# Mutating a helical minibinder against a MarR family regulator

The target is a MarR family transcriptional regulator from Eubacteriales, possibly just one domain of the full protein.

Target sequence: MEIIDTLNLIRSTSLLRKNYANFVNKSLSNSDITLSEFAYLKEVVNCDGVAQDELIRNLSIDKAAATRIAQSLEKKEIIRRVRNKNNKRFFNVFLTDEGHKYADFIKQTLNDFYKVLNNEVSSSDMKTFMTIFKKINGSFEE

Starting binder, 65 residues: SPKEFLEFLEEMKAEAKEMIKELSKKNSKTAKKAKALVEKLLDAVSILVDVYAVAVEIEEEEEEQ

Computed backbone of the complex, before any changes:
């Protein structure tokens, strides 16, 4: 029973990632960017001028993969990278004017996924979850 | 509300990151397995943060007309 419960938890988190990726891939079918590029751009949309090292950490990818994605997006004129004058290996990543069009697409895609989740998980469900978690944590959360 | 849930998720995300940082200092097989599980939790929570942050932003824009 305990092993089954642990496997169900692991499966549920993996299924969320899988369902999210599948949803995003459907949205990408008519776009010029890949799933990897979407994930990269999402980080830049969240923080224009984000440090490349932070972006790599957030995406949990290696530096070579991040470089290839960045080069592809630069070639498409979606981002620009600005070298840090204090550290030549350090880049900050910015959206271009063309990149802002993809920012809208990313936000719309994320909002569409939210609507799917919100159809299944009510405000009452969310309140119940938060209340239970606070009771479990006890005085620390108060 | 979606805003309250977002704040809760952001706290979970921060806590997961701190737990991973602490578990990374340990060498045991148990610590490595725990770290892998927390990394999966962090990934799921991060998806939810991204999604709910956009929903809150849009809701606030609609209120402004």
């Amino acid at each position: 029973m305990e092993i089954i419960d642990t496997l169900n938890l692991i499966r549920s988190t993996s299924l969320l990632r899988k369902n999210y990726a599948n949803f995003v891939n459907k949205s990408l079918s008519n776009s010029d960017i890949t799933l990897s590029e979407f994930a990269y751009l999402k980080e830049v949309v969240n923080c224009d001028g984000v440090a490349q090292d932070e972006l790599i950490r957030n995406l949990s990818i290696d530096k070579a993969a991040a470089t290839r994605i960045a080069q592809s997006l630069e070639k498409k004129e979606i981002i620009r990278r600005v070298r840090n004058k204090n550290n030549k290996r350090f880049f900050n990543v910015f959206l271009t004017d063309e990149g802002h069009k993809y920012a809208d697409f990313i936000k719309q895609t994320l909002n569409d996924f939210y609507k799917v989740l919100n159809n299944e998980v009510s405000s009452s469900d969310m309140k119940t979850f938060m209340t239970i978690f606070k009771k479990i944590n006890g005085s620390f959360e108060e | 509300s979606p805003k309250e849930f977002l704040e809760f998720l952001e706290e979970m995300k921060a806590e997961a990151k701190e737990m991973i940082k602490e578990l990374s200092k340990k060498n045991s097989k148990t610590a490595k397995k725990a770290k892998a599980l927390v990394e999966k939790l962090l990934d799921a929570v991060s998806i939810l943060v991204d999604v709910y942050a956009v929903a809150v932003e849009i809701e606030e824009e609609e209120e402004e007309q």

The site is almost entirely helical, with hydrophobic target residues such as L16, Y20, F113, Y114, M130 and F133 alongside the charged R17, K42 and K107. The starting binder met it mainly through helix 2, with further contacts from helix 1. All structures here, and all gains, losses and ties in binding, are computational estimates rather than measurements.

## K40E and E57Y

From what the model said, K40E with E57Y likely diminished binding. On helix 2, position 40 traded contact with target I10 for a salt bridge to R17, while position 57 lost its salt bridge to target K107. The new charge pair may not have covered those losses. The starting design remained the running best.

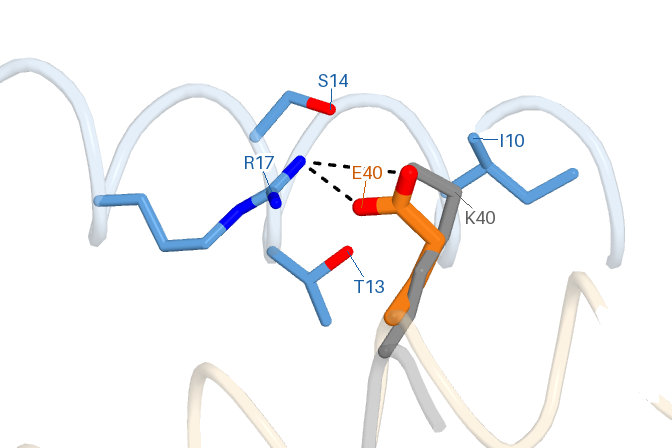
K40E near target I10, T13 and R17, with the old side chain gray, the new one orange and target residues blue. Here and below, any dashes link polar atoms that lie close in one sampled model; the discussion ignores those that don't recur across predictions.

## F8Y and A55H

As for F8Y with A55H, the binder ended up binding better in the prediction, and both were carried forward. On helix 1, Y8 kept target M130 but exchanged F129 and F133 for K134. On helix 2, H55 stayed against target Y114 and added a hydrogen bond to N111, which an alanine side chain cannot make. Binder L41 also gained target L9 and F133. Either mutation could have been responsible.

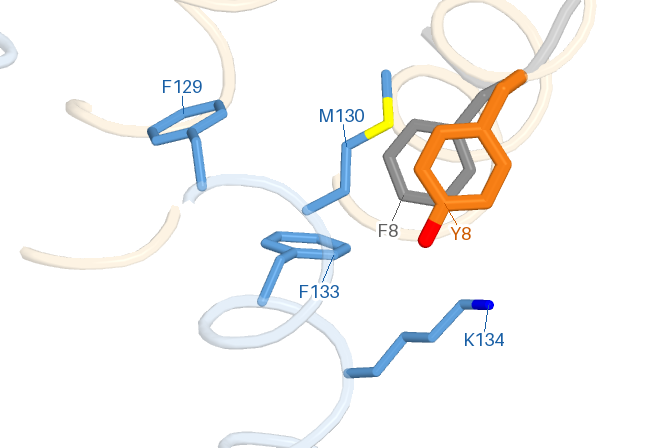
F8Y beside target F129, M130, F133 and K134.

## P2M and I58S

With P2M and I58S in this binder, predicted binding went down sharply, and neither was kept. Position 2 only grazed target Y114 as either residue. The small serine lost I58's contact with target N111, and binder H55's hydrogen bond to N111 vanished too, suggesting that bulk at 58 supported this end of the interface.

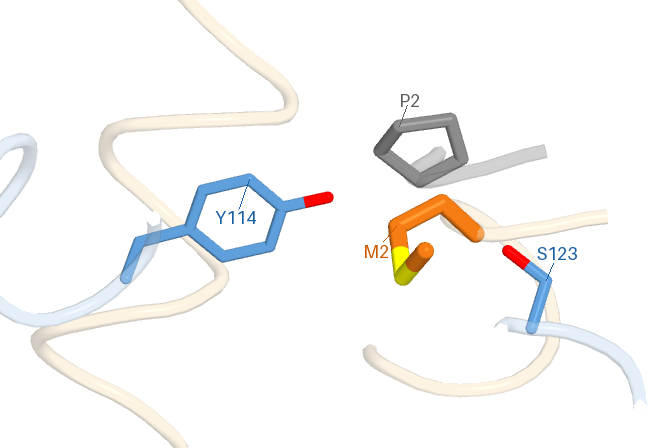
P2M with target Y114 and S123.

## F5E

By the model's reckoning, the F5E variant was a stronger binder than the running best, and replaced it. F5, on helix 1, had rested against target M126 and M130. Glutamate kept M130 and gained a hydrogen bond to target S123, so a polar tip apparently suited this spot better than a ring.

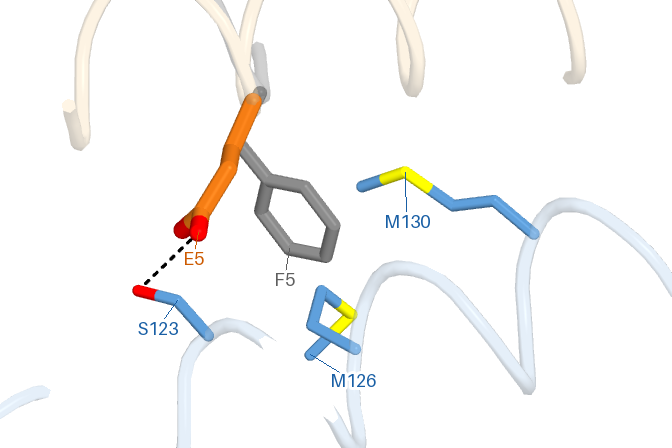
F5E next to target S123, M126 and M130.

## V45A and V54A

With V45A and V54A, binding was predicted to improve, and both helix 2 mutations joined the running best. A45 still touched target F133, while A54 kept target K107 and L110 but lost N111. Elsewhere, binder L41 reached target I136, V51 reached target Y20, and E61 formed a salt bridge with target K107. Smaller side chains may have let the helix settle closer.

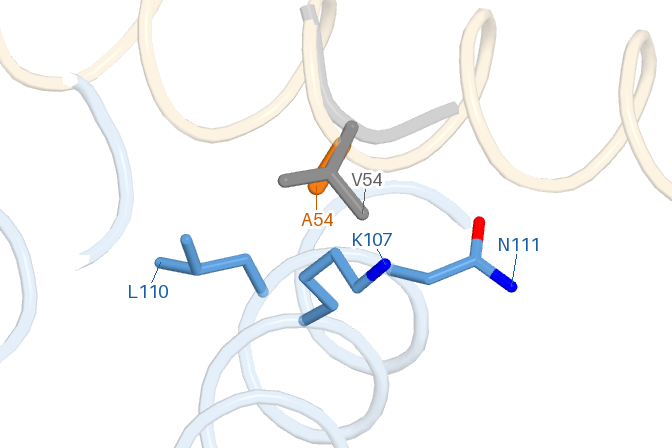
V54A alongside target K107, L110 and N111.

## D50E and Y52F

Given D50E and Y52F, computed binding dropped, so the pair was discarded. Like the aspartate, E50 formed a salt bridge with target K42 while sitting near the negatively charged E43. F52 kept the tyrosine's contact with target Y114. The contacts did not explain the loss.

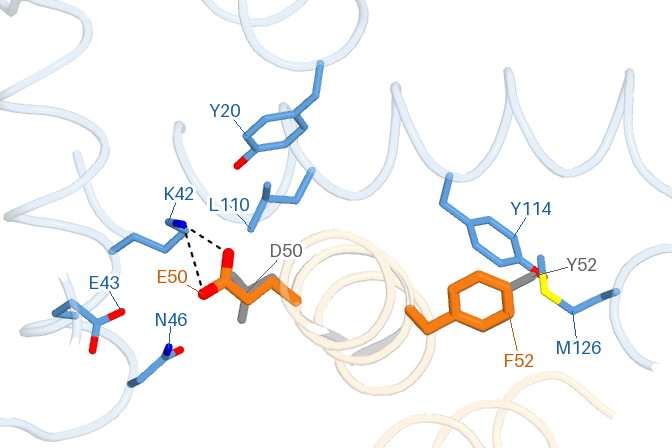
D50E and Y52F among target residues including K42, E43 and Y114.

## L9F and L48D

According to the model, L9F with L48D likely diminished binding greatly, and the variant could not be placed reliably on the target. Binder L9 had touched target M130, and L48 had nestled against target L16 and F129. Burying a charge there was a plausible cause, though the larger ring at 9 may have contributed.

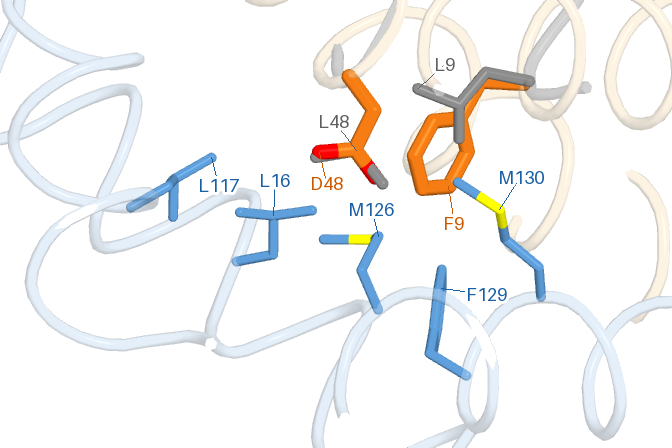
L48D and L9F overlaid on the earlier design's pose, with target L16, F129 and M130.

## E5F and V51W

As for E5F with V51W, the binder ended up binding far worse in the model, with no trustworthy bound arrangement. E5F removed the glutamate that had hydrogen-bonded to target S123, but earlier designs had docked with F5. That made V51W the likelier culprit, since tryptophan probably overfilled the valine's space among target Y20, F113 and Y114.

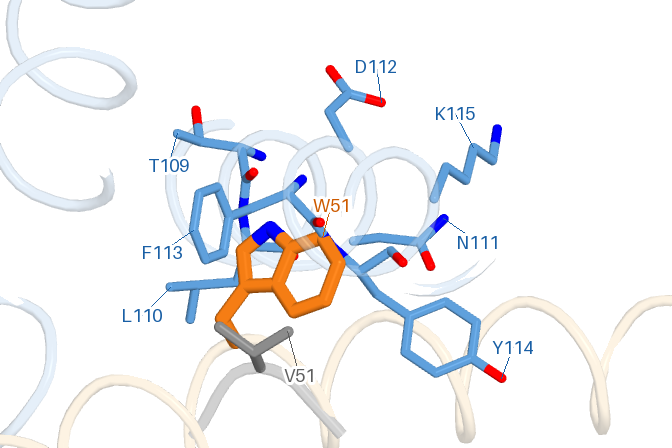
V51W overlaid on the earlier design's pose, with target L110, F113 and Y114.

## E15W and D50M

With E15W and D50M in place, predicted binding went down. On helix 1, E15 had only brushed target K134 and N137, whereas W15 lay against F133, I136, N137 and F140. M50 touched target Y20 and K42 but gave up the salt bridge. Binder E5 also lost its hydrogen bond, and V38 lost target F140. Those losses seemingly outweighed the extra packing.

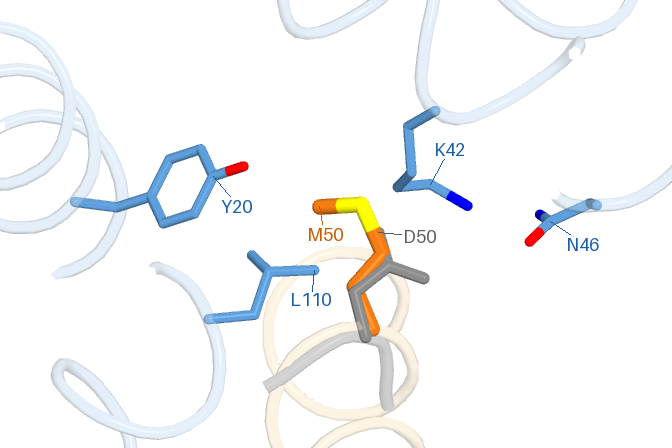
D50M with target Y20, K42, N46 and L110.

## L48A and D50N

By the model's reckoning, the variant with L48A and D50N was a much weaker binder than the running best, and no convincing complex emerged. Alanine would shorten the reach toward target L16 and F129, and neutral asparagine could not keep the salt bridge to target K42. Their effects could not be separated.

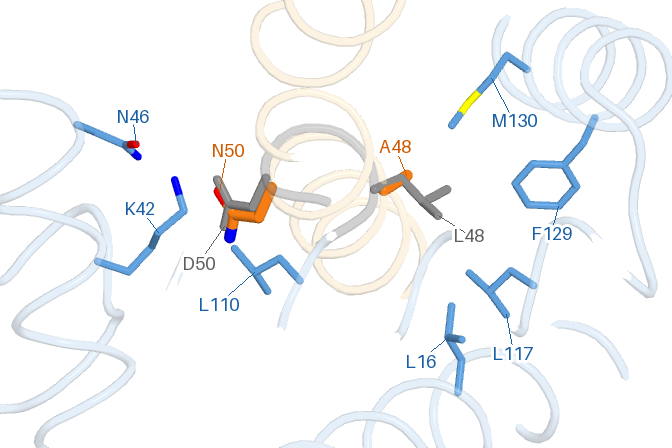
D50N and L48A near target L16, K42 and F129.

## E15Q

With E15Q, the model left binding essentially untouched, and the running best kept E15. The glutamate had skimmed target K134 and N137, and glutamine skimmed only K134, while binder E57 gained some packing against target K107. The charge at 15 appeared to matter little.

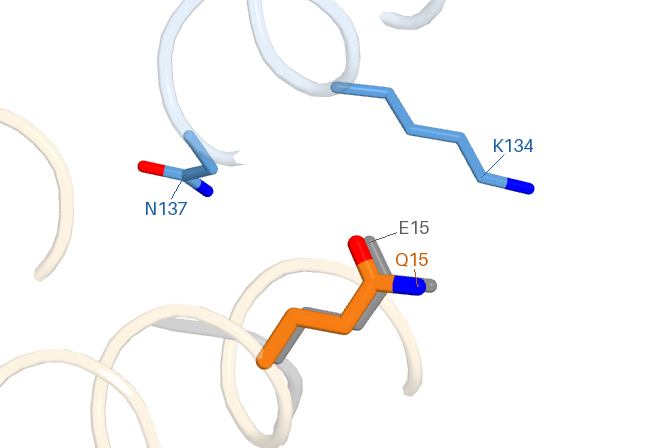
E15Q beside target K134 and N137.

## K17T and I47D

Given K17T and I47D, modelled binding dropped steeply. Binder position 17 lost only a glancing contact with target N58. I47 had lain across target L16, R17 and Y20. Aspartate kept Y20 and formed a salt bridge with R17 but lost L16, and binder L41 lost target I136. The charge pair was probably a poor substitute for hydrophobic packing.

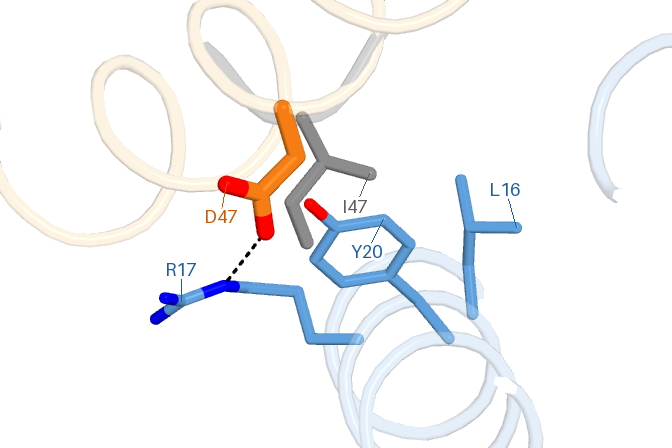
I47D with target L16, R17 and Y20.

## I47Q

From what the model said, I47Q likely diminished binding by a large margin, leaving no dependable placement on the target. This variant isolated position 47. Even an uncharged polar residue fared badly, suggesting that target L16, Y20 and the aliphatic stem of R17 needed a hydrophobic partner.

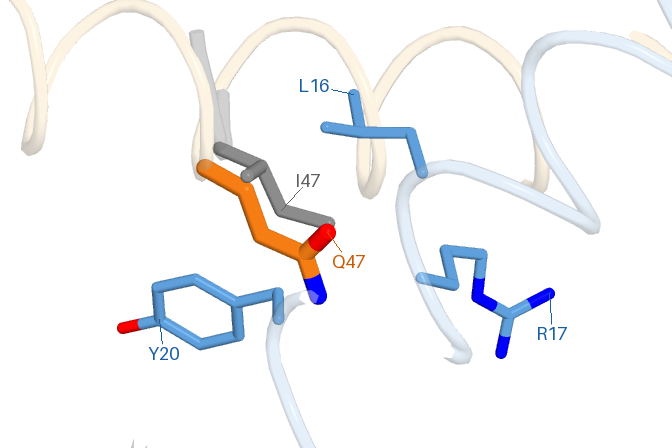
I47Q beside target L16, R17 and Y20.

## L9A and V51T

As for L9A with V51T, the binder ended up with worse predicted binding. A9 all but lost target M130. T51 kept the valine's contacts with target Y20, F113 and Y114, but brought a hydroxyl among those rings. Binder L48 also lost target L16, although E11 gained a salt bridge to target K134. Either loss of hydrophobic character could have hurt.

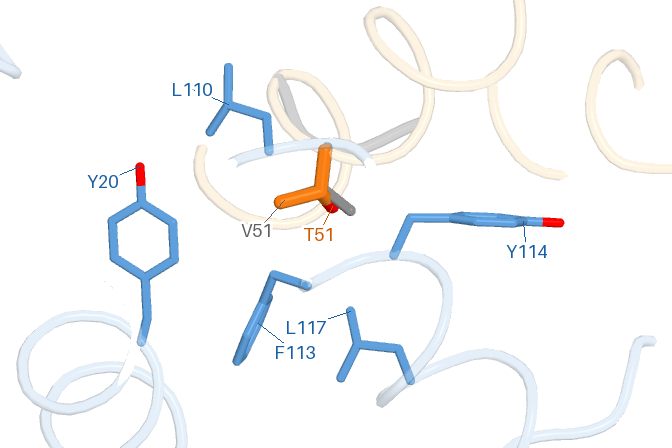
V51T among target Y20, F113 and Y114.

## E61A

With E61A in this binder, computed binding stayed put, and the mutation was not kept. Alanine, late in helix 2, lost the salt bridge to target K107. Binder E57 gained packing against K107 and E11 paired with target K134, so the lost bridge was perhaps minor or compensated.

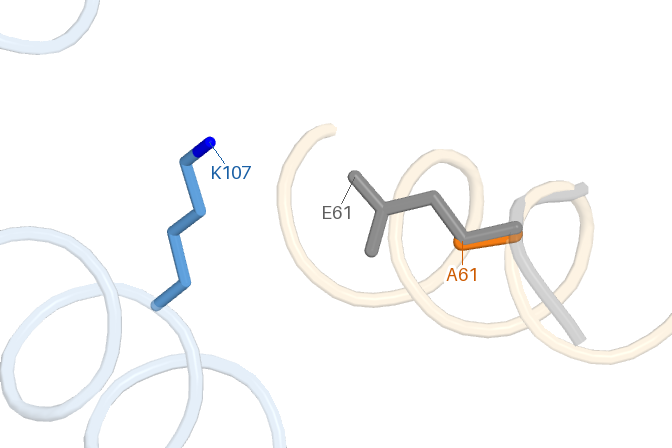
E61A next to target K107.

## M19D

By the model's reckoning, the M19D variant was about as good a binder as the running best, which kept M19. On helix 1, methionine had touched target F140 and E141, whereas aspartate only grazed N137. That packing appeared dispensable.

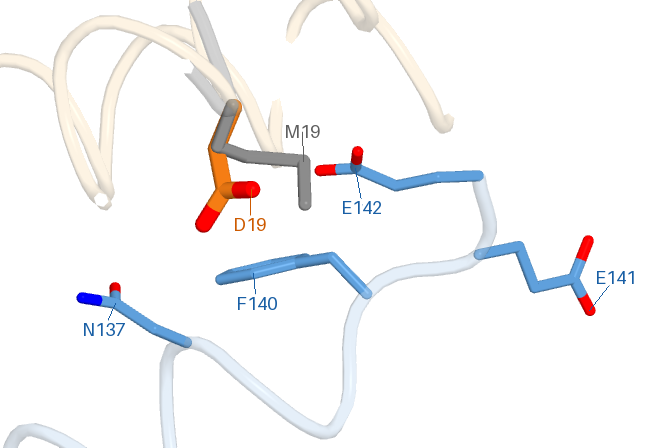
M19D near target N137, F140, E141 and E142.

## F5E, F8Y, V45A, V54A and A55H together

The overall best design carried these five mutations and was predicted to bind far better than the start, in a confidently modelled complex.

Final sequence: SPKEELEYLEEMKAEAKEMIKELSKKNSKTAKKAKALVEKLLDAASILVDVYAAHVEIEEEEEEQ

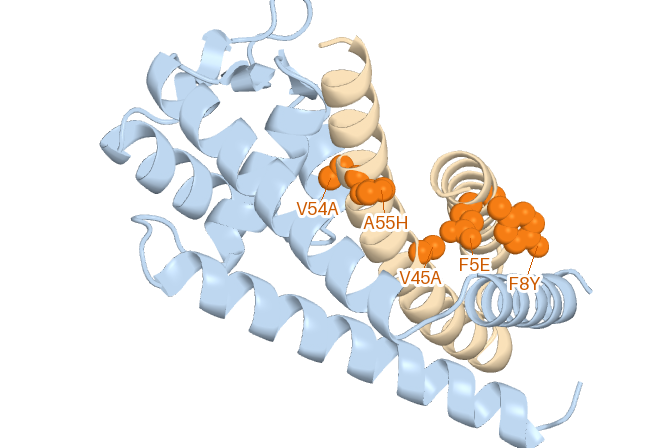
The whole final complex, with the target pale blue, the binder pale orange and the mutated side chains as orange spheres.

## What this target wants from a binder

The predictions favor a hydrophobic core on binder helix 2: I47 against target L16, R17 and Y20, L48 against L16 and F129, and a compact V51 among Y20, F113 and Y114. Of these, only position 47 was tested alone.

Around that core, they favor glutamate at binder position 5, reaching target S123. Paired mutations also support tyrosine at 8, alanines at 45 and 54, aspartate at 50 facing target K42, and H55 and I58 at target N111.

They argue against polar residues at 47 and, less directly, against shrinking or charging 48, putting a bulky or polar residue at 51, or replacing D50. Single changes at 15, 19 and 61 made little predicted difference, and extra salt bridges did not rescue variants that disturbed the core.